Interviewer: What is the target?

Designer: An acyl-CoA synthetase from Enterobacterales, possibly just one domain of it. The structures and binding outcomes discussed here all come from computation, not measurement.

Interviewer: The target sequence is: MSQQGLEALLRPKSIAVIGASMKPHRAGYLMMRNLLAGGFNGPVLPVTPAWKAVLGVMAWPDIASLPFTPDLAILCTNASRNPALLDALGAKGCKRALSFLLHVAT

The starting nanobody, numbered sequentially along its chain, is: QVQLVETGGGLVQAGGSLRLSCAASGRTSGIAVVAWFRQAPGTEREFVALILGERLKIYADSVKGRFVISRDNDKNMAYLQMNSLKSEDTAIYYCGAIRDNGGVYIVSPGGIDYWGQGTQVTVSS

In silico complex, binder last:
């Protein structure tokens, strides 16, 4: 593991939330609230095809459309989608992901 | 190998506070995520809180505003400060750790690399 890769995981400067949601009981809503309220000062990039914004933050329809490569992606989608999402993250150059499964929201 | 040991559990009245500690020993360098889960009888382990590195903290809705997770990497310790405890917080609390492996980290019972033995927290009303 490179020193840069470990630093990005430990102190990400930008975070994408894959599967961000405006539905209050969804993991993607929980995650957006946590990041916006938790003192993180970098860009938070909601990724969802369903909304133009999540909690007032402009959303992007897919990983490819993100304006830059995030340091960390948080996956808040059904785990069955993880292989395709990881492929898309790899194509975007994002080397780190943390899967935050929906079960933790219930 | 990493060993995790939880301490600080016990019996407390509703409205009270407890501080749980998670001591890590062994090959502890490169632990990227420390998480707390809890399990009440007849349920699956549920996510409570995580800390990525020393700064990024994520909480379940049921504990947000009442619990504070922290980590001291110099001491190989993680903590869960539990305030305003309710009877529904009664559970065995487990510390879990995920090692940095250069890739994807799954914050679920199946994705945790190392577990502690658990410590019982009982909140009486």
């Amino acid at each position: 593991m490179s020193q840069q890769g470990l630093e990005a995981l430990l102190r990400p400067k930008s975070i994408a939330v894959i599967g961000a949601s405006m539905k209050p009981h969804r993991a993607g809503y929980l995650m957006m609230r946590n990041l916006l309220a938790g003192g993180f000062n970098g860009p938070v990039l909601p990724v969802t095809p369903a909304w133009k914004a999540v909690l007032g933050v402009m959303a992007w329809p897919d990983i490819a459309s993100l304006p830059f490569t995030p340091d960390l992606a948080i996956l808040c989608t059904n785990a069955s989608r993880n292989p395709a999402l990881l492929d898309a993250l790899g194509a975007k150059g994002c080397k780190r992901a943390l899967s935050f499964l929906l079960h933790v929201a219930t | 190998q990493v060993q995790l040991v939880e301490t600080g559990g016990g019996l407390v009245q509703a409205g009270g506070s407890l501080r749980l500690s998670c001591a890590a020993s062994g090959r502890t360098s490169g632990i990227a995520v420390v998480a707390w889960f809890r399990q009440a009888p007849g349920t699956e382990r549920e996510f409570v809180a995580l800390i990525l590195g020393e700064r990024l903290k994520i909480y379940a809705d049921s504990v947000k505003g009442r619990f504070v997770i922290s980590r001291d990497n110099d001491k190989n310790m993680a903590y869960l400060q539990m305030n305003s405890l309710k009877s529904e917080d009664t559970a065995i609390y487990y510390c879990g750790a995920i090692r940095d492996n250069g890739g994807v980290y799954i914050v679920s019972p199946g994705g945790i690399d190392y577990w502690g033995q658990g410590t019982q927290v009982t909140v009486s009303s």

Where does it sit?

Designer: On a largely hydrophobic surface of helices and strands. The binder's CDR3 pairs backbone to backbone with target strand residues A97 and S99. CDR2 covers the target's L9, I15, M31 and N34, while binder F47, L50 and I58 gather around target F100. Framework D61 forms a salt bridge with target R33.

Interviewer: That design is our template, the running best. What does the swap G53R in CDR2 do?

Designer: The glycine only grazes target L10. Arginine is predicted to impair binding severely. It finds no steady partner, and binder D100 loses target L6. A long, charged side chain probably fits poorly beside this hydrophobic spot.

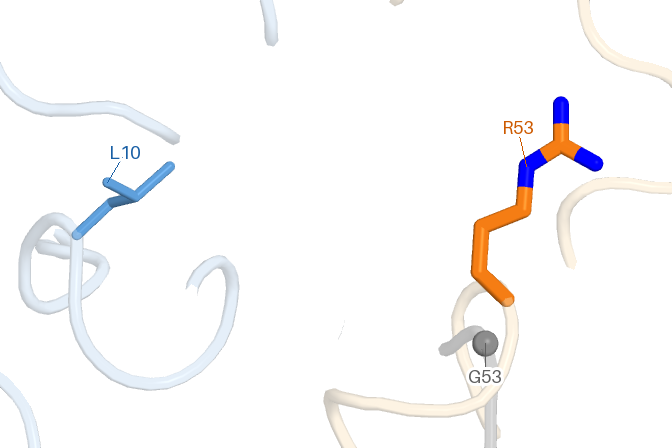
G53R near target L10, with the old residue gray, the new one orange and the target blue. These views use one predicted model apiece and draw its polar contacts as dashes; some don't hold up in repeat predictions, and the text doesn't count them.

Interviewer: And G53Y?

Designer: Replacing the same lightly touching glycine, tyrosine is expected to reduce affinity. It also makes no steady contact, and the L6 contact goes again, so size may matter as well as charge.

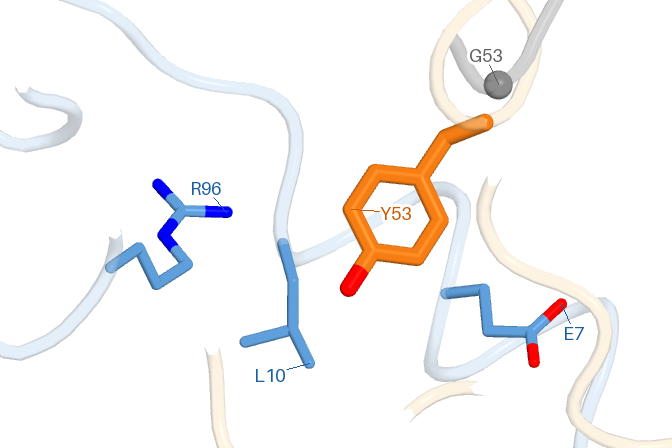
G53Y with target E7, L10 and R96.

Interviewer: What about L56V, also in CDR2?

Designer: The leucine rests against target I15. With valine, predicted affinity falls. It merely brushes the target's P12, I15 and L35, and seems too short to fill the space.

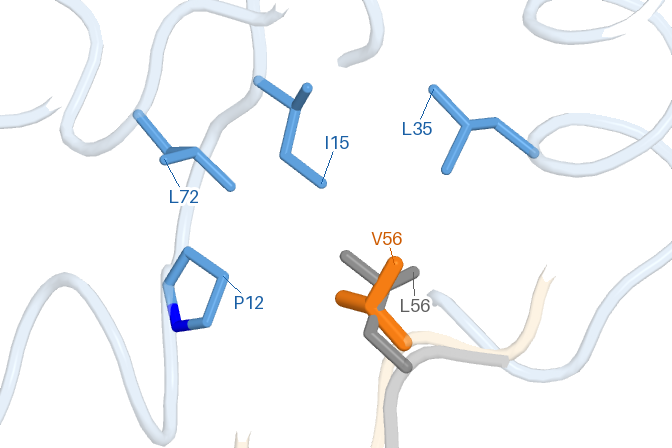
L56V among target P12, I15, L35 and L72.

Interviewer: How does I106D fare in CDR3?

Designer: The isoleucine hardly reaches target S99. Aspartate is predicted to improve binding, and this candidate becomes the template. It sits against S99, while framework F37 picks up target V104 and framework Q39 hydrogen-bonds to target T106, though binder D61 loses target L30. A small polar group may suit the neighboring serine better.

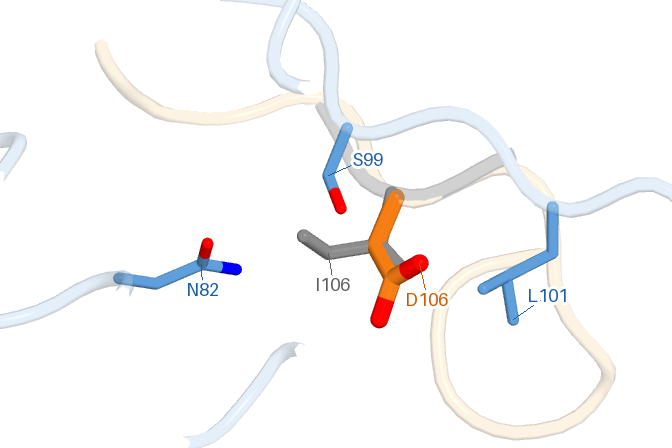
I106D with target N82, S99 and L101.

Interviewer: With D106 in place, what does V33I do in CDR1?

Designer: The valine lies at the fringe of target L98. The swap is predicted to be deleterious. Isoleucine still only skims L98. Binder V107 gains target F100, but the F37 and Q39 framework contacts disappear, perhaps because the extra bulk shifts the binder.

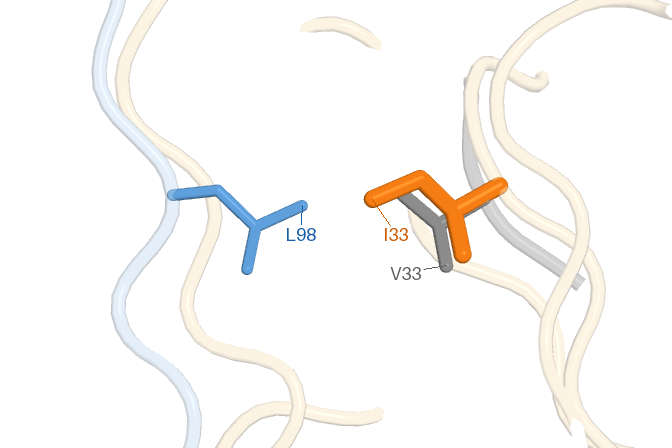
V33I beside target L98.

Interviewer: And the binder's V104I?

Designer: This CDR3 valine leans on target L86. The swap is predicted to be neutral, so valine stays. Isoleucine adds target A97, and binder L52 reaches target L10. There appears to be room for another methyl group, but little reward.

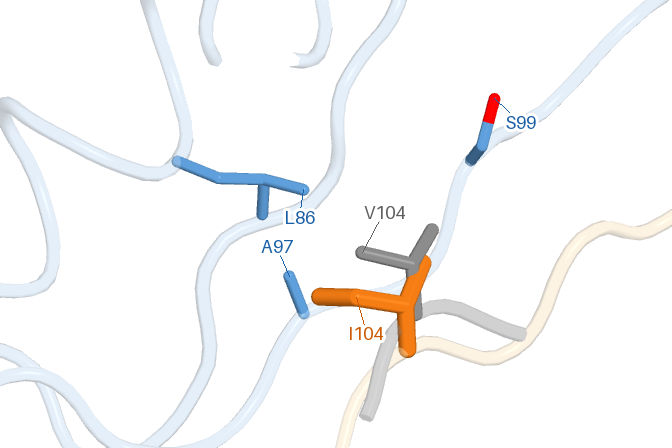
V104I with target L86, A97 and S99.

Interviewer: What happens with N101Y in the same loop?

Designer: The asparagine has no lasting target contact. Tyrosine is expected to reduce affinity. It just grazes target M1, and the F37 and Q39 contacts go, despite some added packing elsewhere. The ring probably has too little surface to lie against.

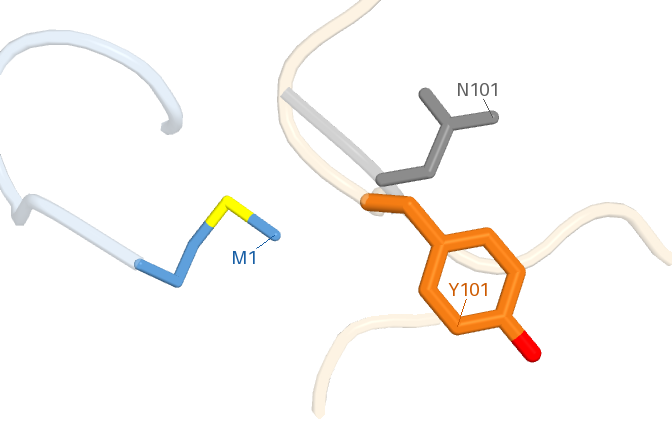
N101Y near target M1.

Interviewer: Back in CDR2, what about L56Q?

Designer: This gives up the leucine on target I15, and predicted affinity falls steeply. Glutamine lies against target F40 instead, and the same framework contacts are lost. A polar amide likely suits this greasy patch poorly. Together with valine, it suggests a need for both reach and hydrophobicity.

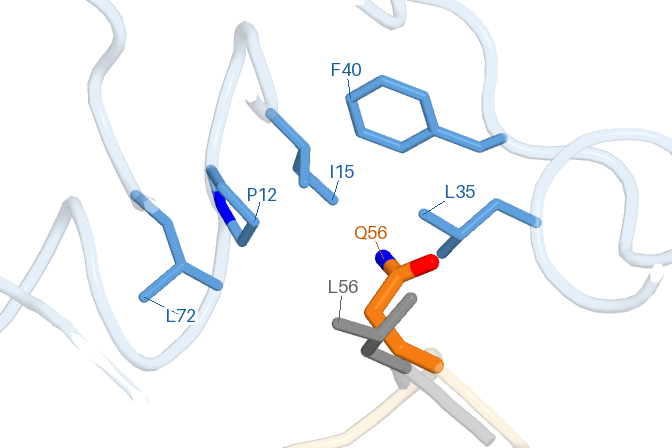
L56Q among target P12, I15, L35, F40 and L72.

Interviewer: What does D100V do in CDR3?

Designer: In the template, the aspartate touches target M1 and forms a salt bridge with target R96. Valine is predicted to impair binding. It contacts M1 and L6 but cannot pair with the arginine, and hydrophobic packing apparently fails to make up for that.

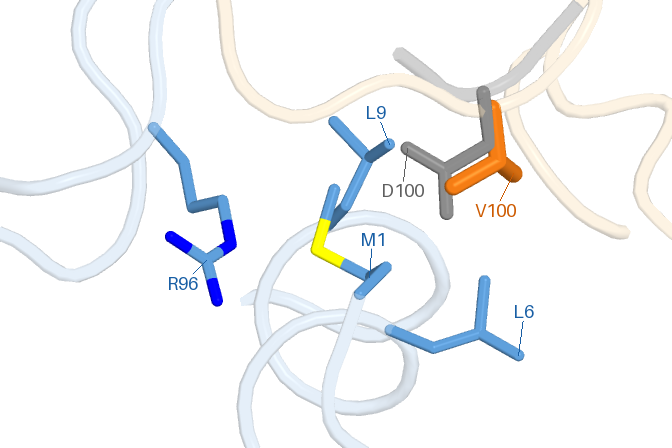
D100V with target M1, L6, L9 and R96.

Interviewer: And G102L, two residues along?

Designer: The glycine's backbone hydrogen-bonds to target R96. The swap is predicted to be deleterious. That bond survives, but the F37 and Q39 contacts go, and binder K64 comes near the like-charged target R33. The loop may need glycine's flexibility.

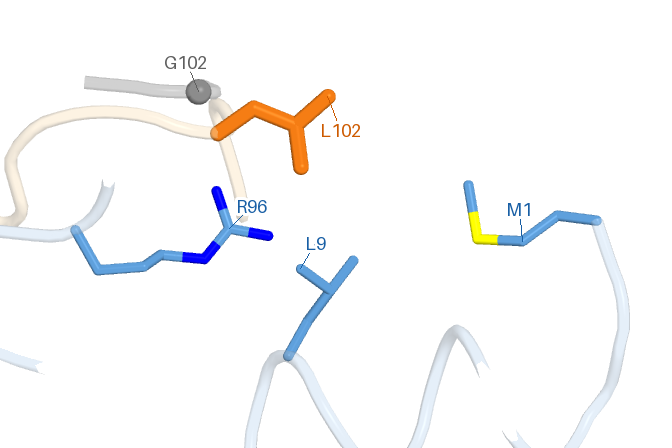
G102L with target M1, L9 and R96.

Interviewer: How does G53Y behave on the template carrying D106?

Designer: The glycine still barely meets target L10. Here tyrosine is expected to reduce affinity sharply. The ring does settle on L10, but F37 and Q39 lose their partners. Making room for it may displace the binder, so a new contact need not be a gain.

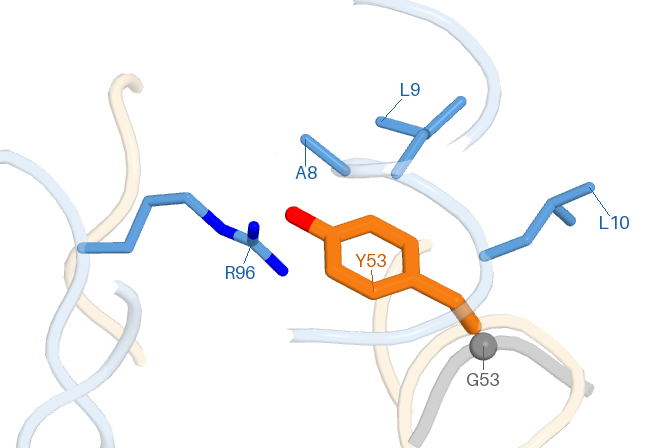
G53Y with target A8, L9, L10 and R96.

Interviewer: What about S108Y in CDR3?

Designer: The serine sits against target L101. With tyrosine, predicted affinity falls. The ring holds no steady contact, and framework Q39 and R45 let go of target T106 and V104, although binder D106 gains a hydrogen bond to target S99. The ring is probably too large for the serine's place.

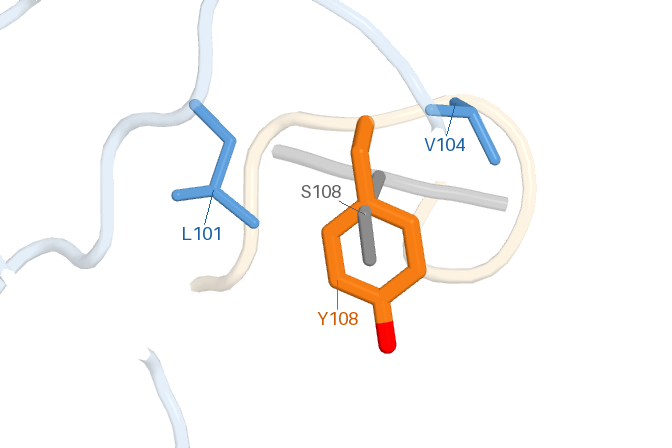
S108Y near target L101 and V104.

Interviewer: And its neighbor, with P109M?

Designer: The proline contacts target V104. Predicted affinity is essentially unchanged, so the template keeps proline. Methionine spans target V104 and T106, which suggests that this edge tolerates a longer side chain without depending on it.

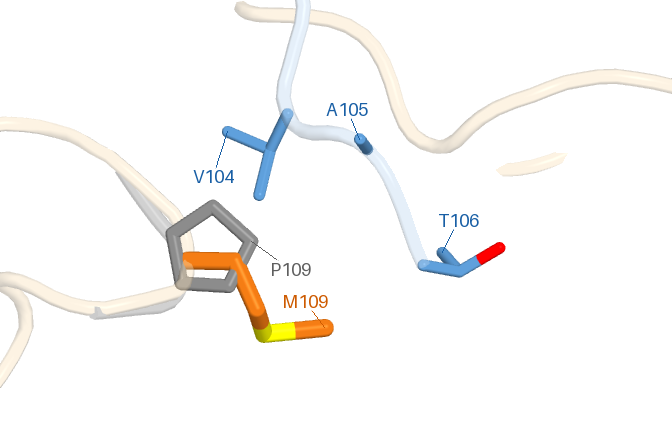
P109M with target V104, A105 and T106.

Interviewer: What does the binder's D106T do?

Designer: The aspartate lies against target S99. Threonine is predicted to impair binding greatly. It touches S99 and L101, yet the F37 and Q39 contacts vanish. Polarity alone evidently isn't enough. Threonine and the original isoleucine are both uncharged and branched next to the backbone, so aspartate's charge or shape may be what counts.

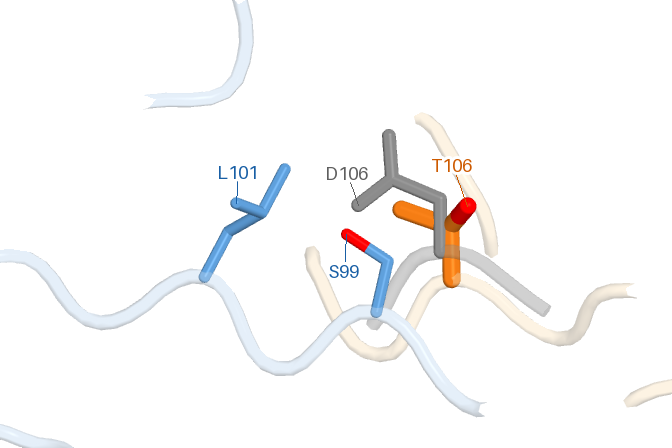
D106T with target S99 and L101.

Interviewer: How about G102Y?

Designer: This replaces the glycine whose backbone bonds to target R96, and it is expected to reduce affinity. Tyrosine loses that bond and only brushes target K95, and the F37 and Q39 contacts go too. As with leucine, a bulky side chain seems to disturb the loop.

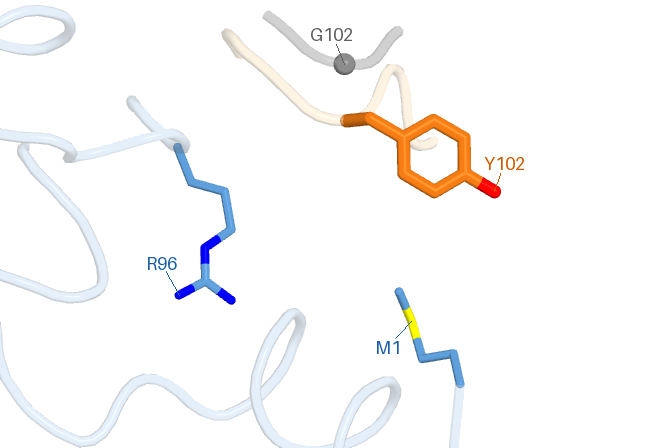
G102Y near target M1 and R96.

Interviewer: And Y105L, in the middle of CDR3?

Designer: The tyrosine packs against target L9 and L98, hydrogen-bonds to R96, and pairs its backbone with A97 and S99. Leucine is predicted to be beneficial, making this candidate the template. It keeps L9 and the backbone pairing. Binder G103 gains a backbone bond to target R96, binder V104 reaches target A97, and binder L56 reaches target L35. The smaller side chain may let the loops settle closer. The F37 and Q39 contacts go here as well, so their loss alone cannot explain the earlier setbacks.

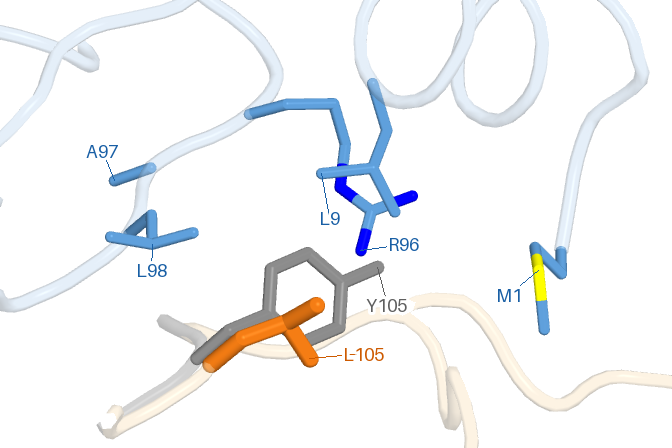
Y105L with target M1, L9, R96, A97 and L98.

Interviewer: With L105 and D106 carried forward, what does V33F do?

Designer: The CDR1 valine still only skims target L98. Phenylalanine is predicted to impair binding. It makes no firmer contact, and binder L50 loses target F100 while binder V107 gains it. Like isoleucine, it may crowd its neighbors without gripping the target.

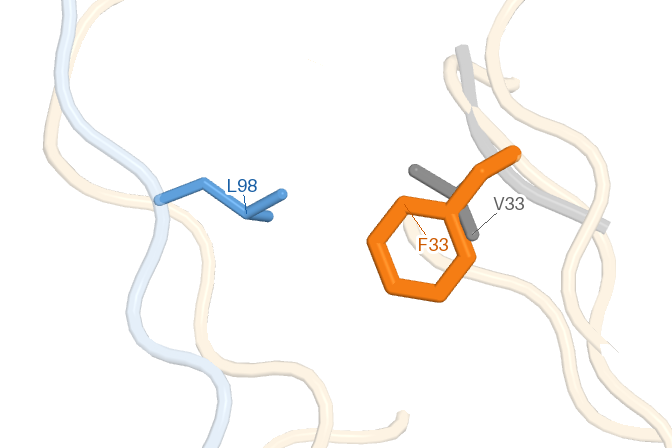
V33F beside target L98.

Interviewer: What about G103N in CDR3?

Designer: The glycine's backbone bonds to target R96. The swap is predicted to be neutral, and the template stands. Asparagine keeps the bond, presumably because it doesn't depend on the side chain.

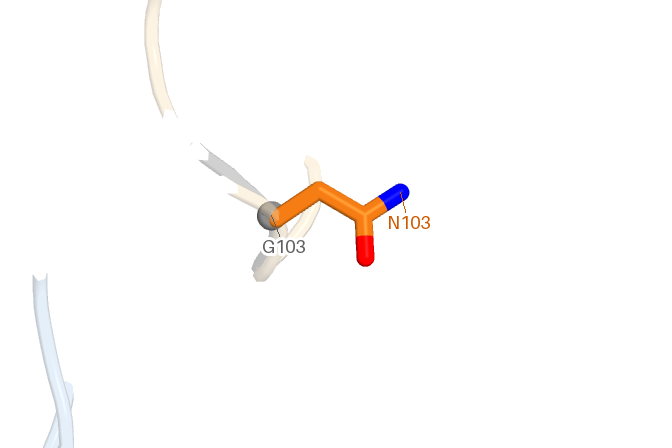
G103N, with no target residue close enough to be drawn.

Interviewer: Which design comes out best overall?

Designer: The one carrying I106D and Y105L. It is expected to have much higher affinity than the start, and its interface is modelled with confidence.

Its sequence is: QVQLVETGGGLVQAGGSLRLSCAASGRTSGIAVVAWFRQAPGTEREFVALILGERLKIYADSVKGRFVISRDNDKNMAYLQMNSLKSEDTAIYYCGAIRDNGGVLDVSPGGIDYWGQGTQVTVSS

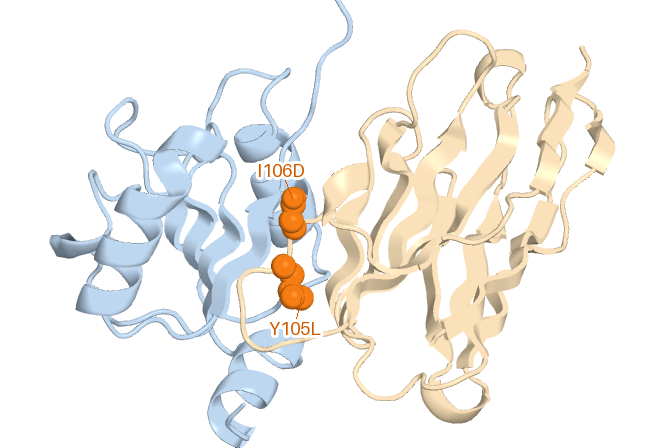
The final complex, with the target pale blue, the binder pale orange and the changed side chains as orange spheres.

Interviewer: So what does this target want from a binder?

Designer: The predictions favor a CDR3 that pairs with the target's strand at A97 and S99 through binder positions 105 and 107, with moderately sized hydrophobic side chains at 104, 105 and 107. Binder F47, L50 and I58 cover target F100, and position 56 does best with leucine against target I15 and L35.

Binder D100 and D61 pair with target R96 and R33, though only D100 is tested by a swap. Aspartate is also preferred at binder 106, although it has no steady target contact in the final model, so its effect may be indirect.

The predictions argue against replacing binder G53 or G102 with bulky residues, enlarging V33, putting tyrosine at 101 or 108, or making 56 shorter or polar. Binder positions 103, 104 and 109 tolerate the swaps tried, but extra contacts alone don't reliably raise predicted affinity.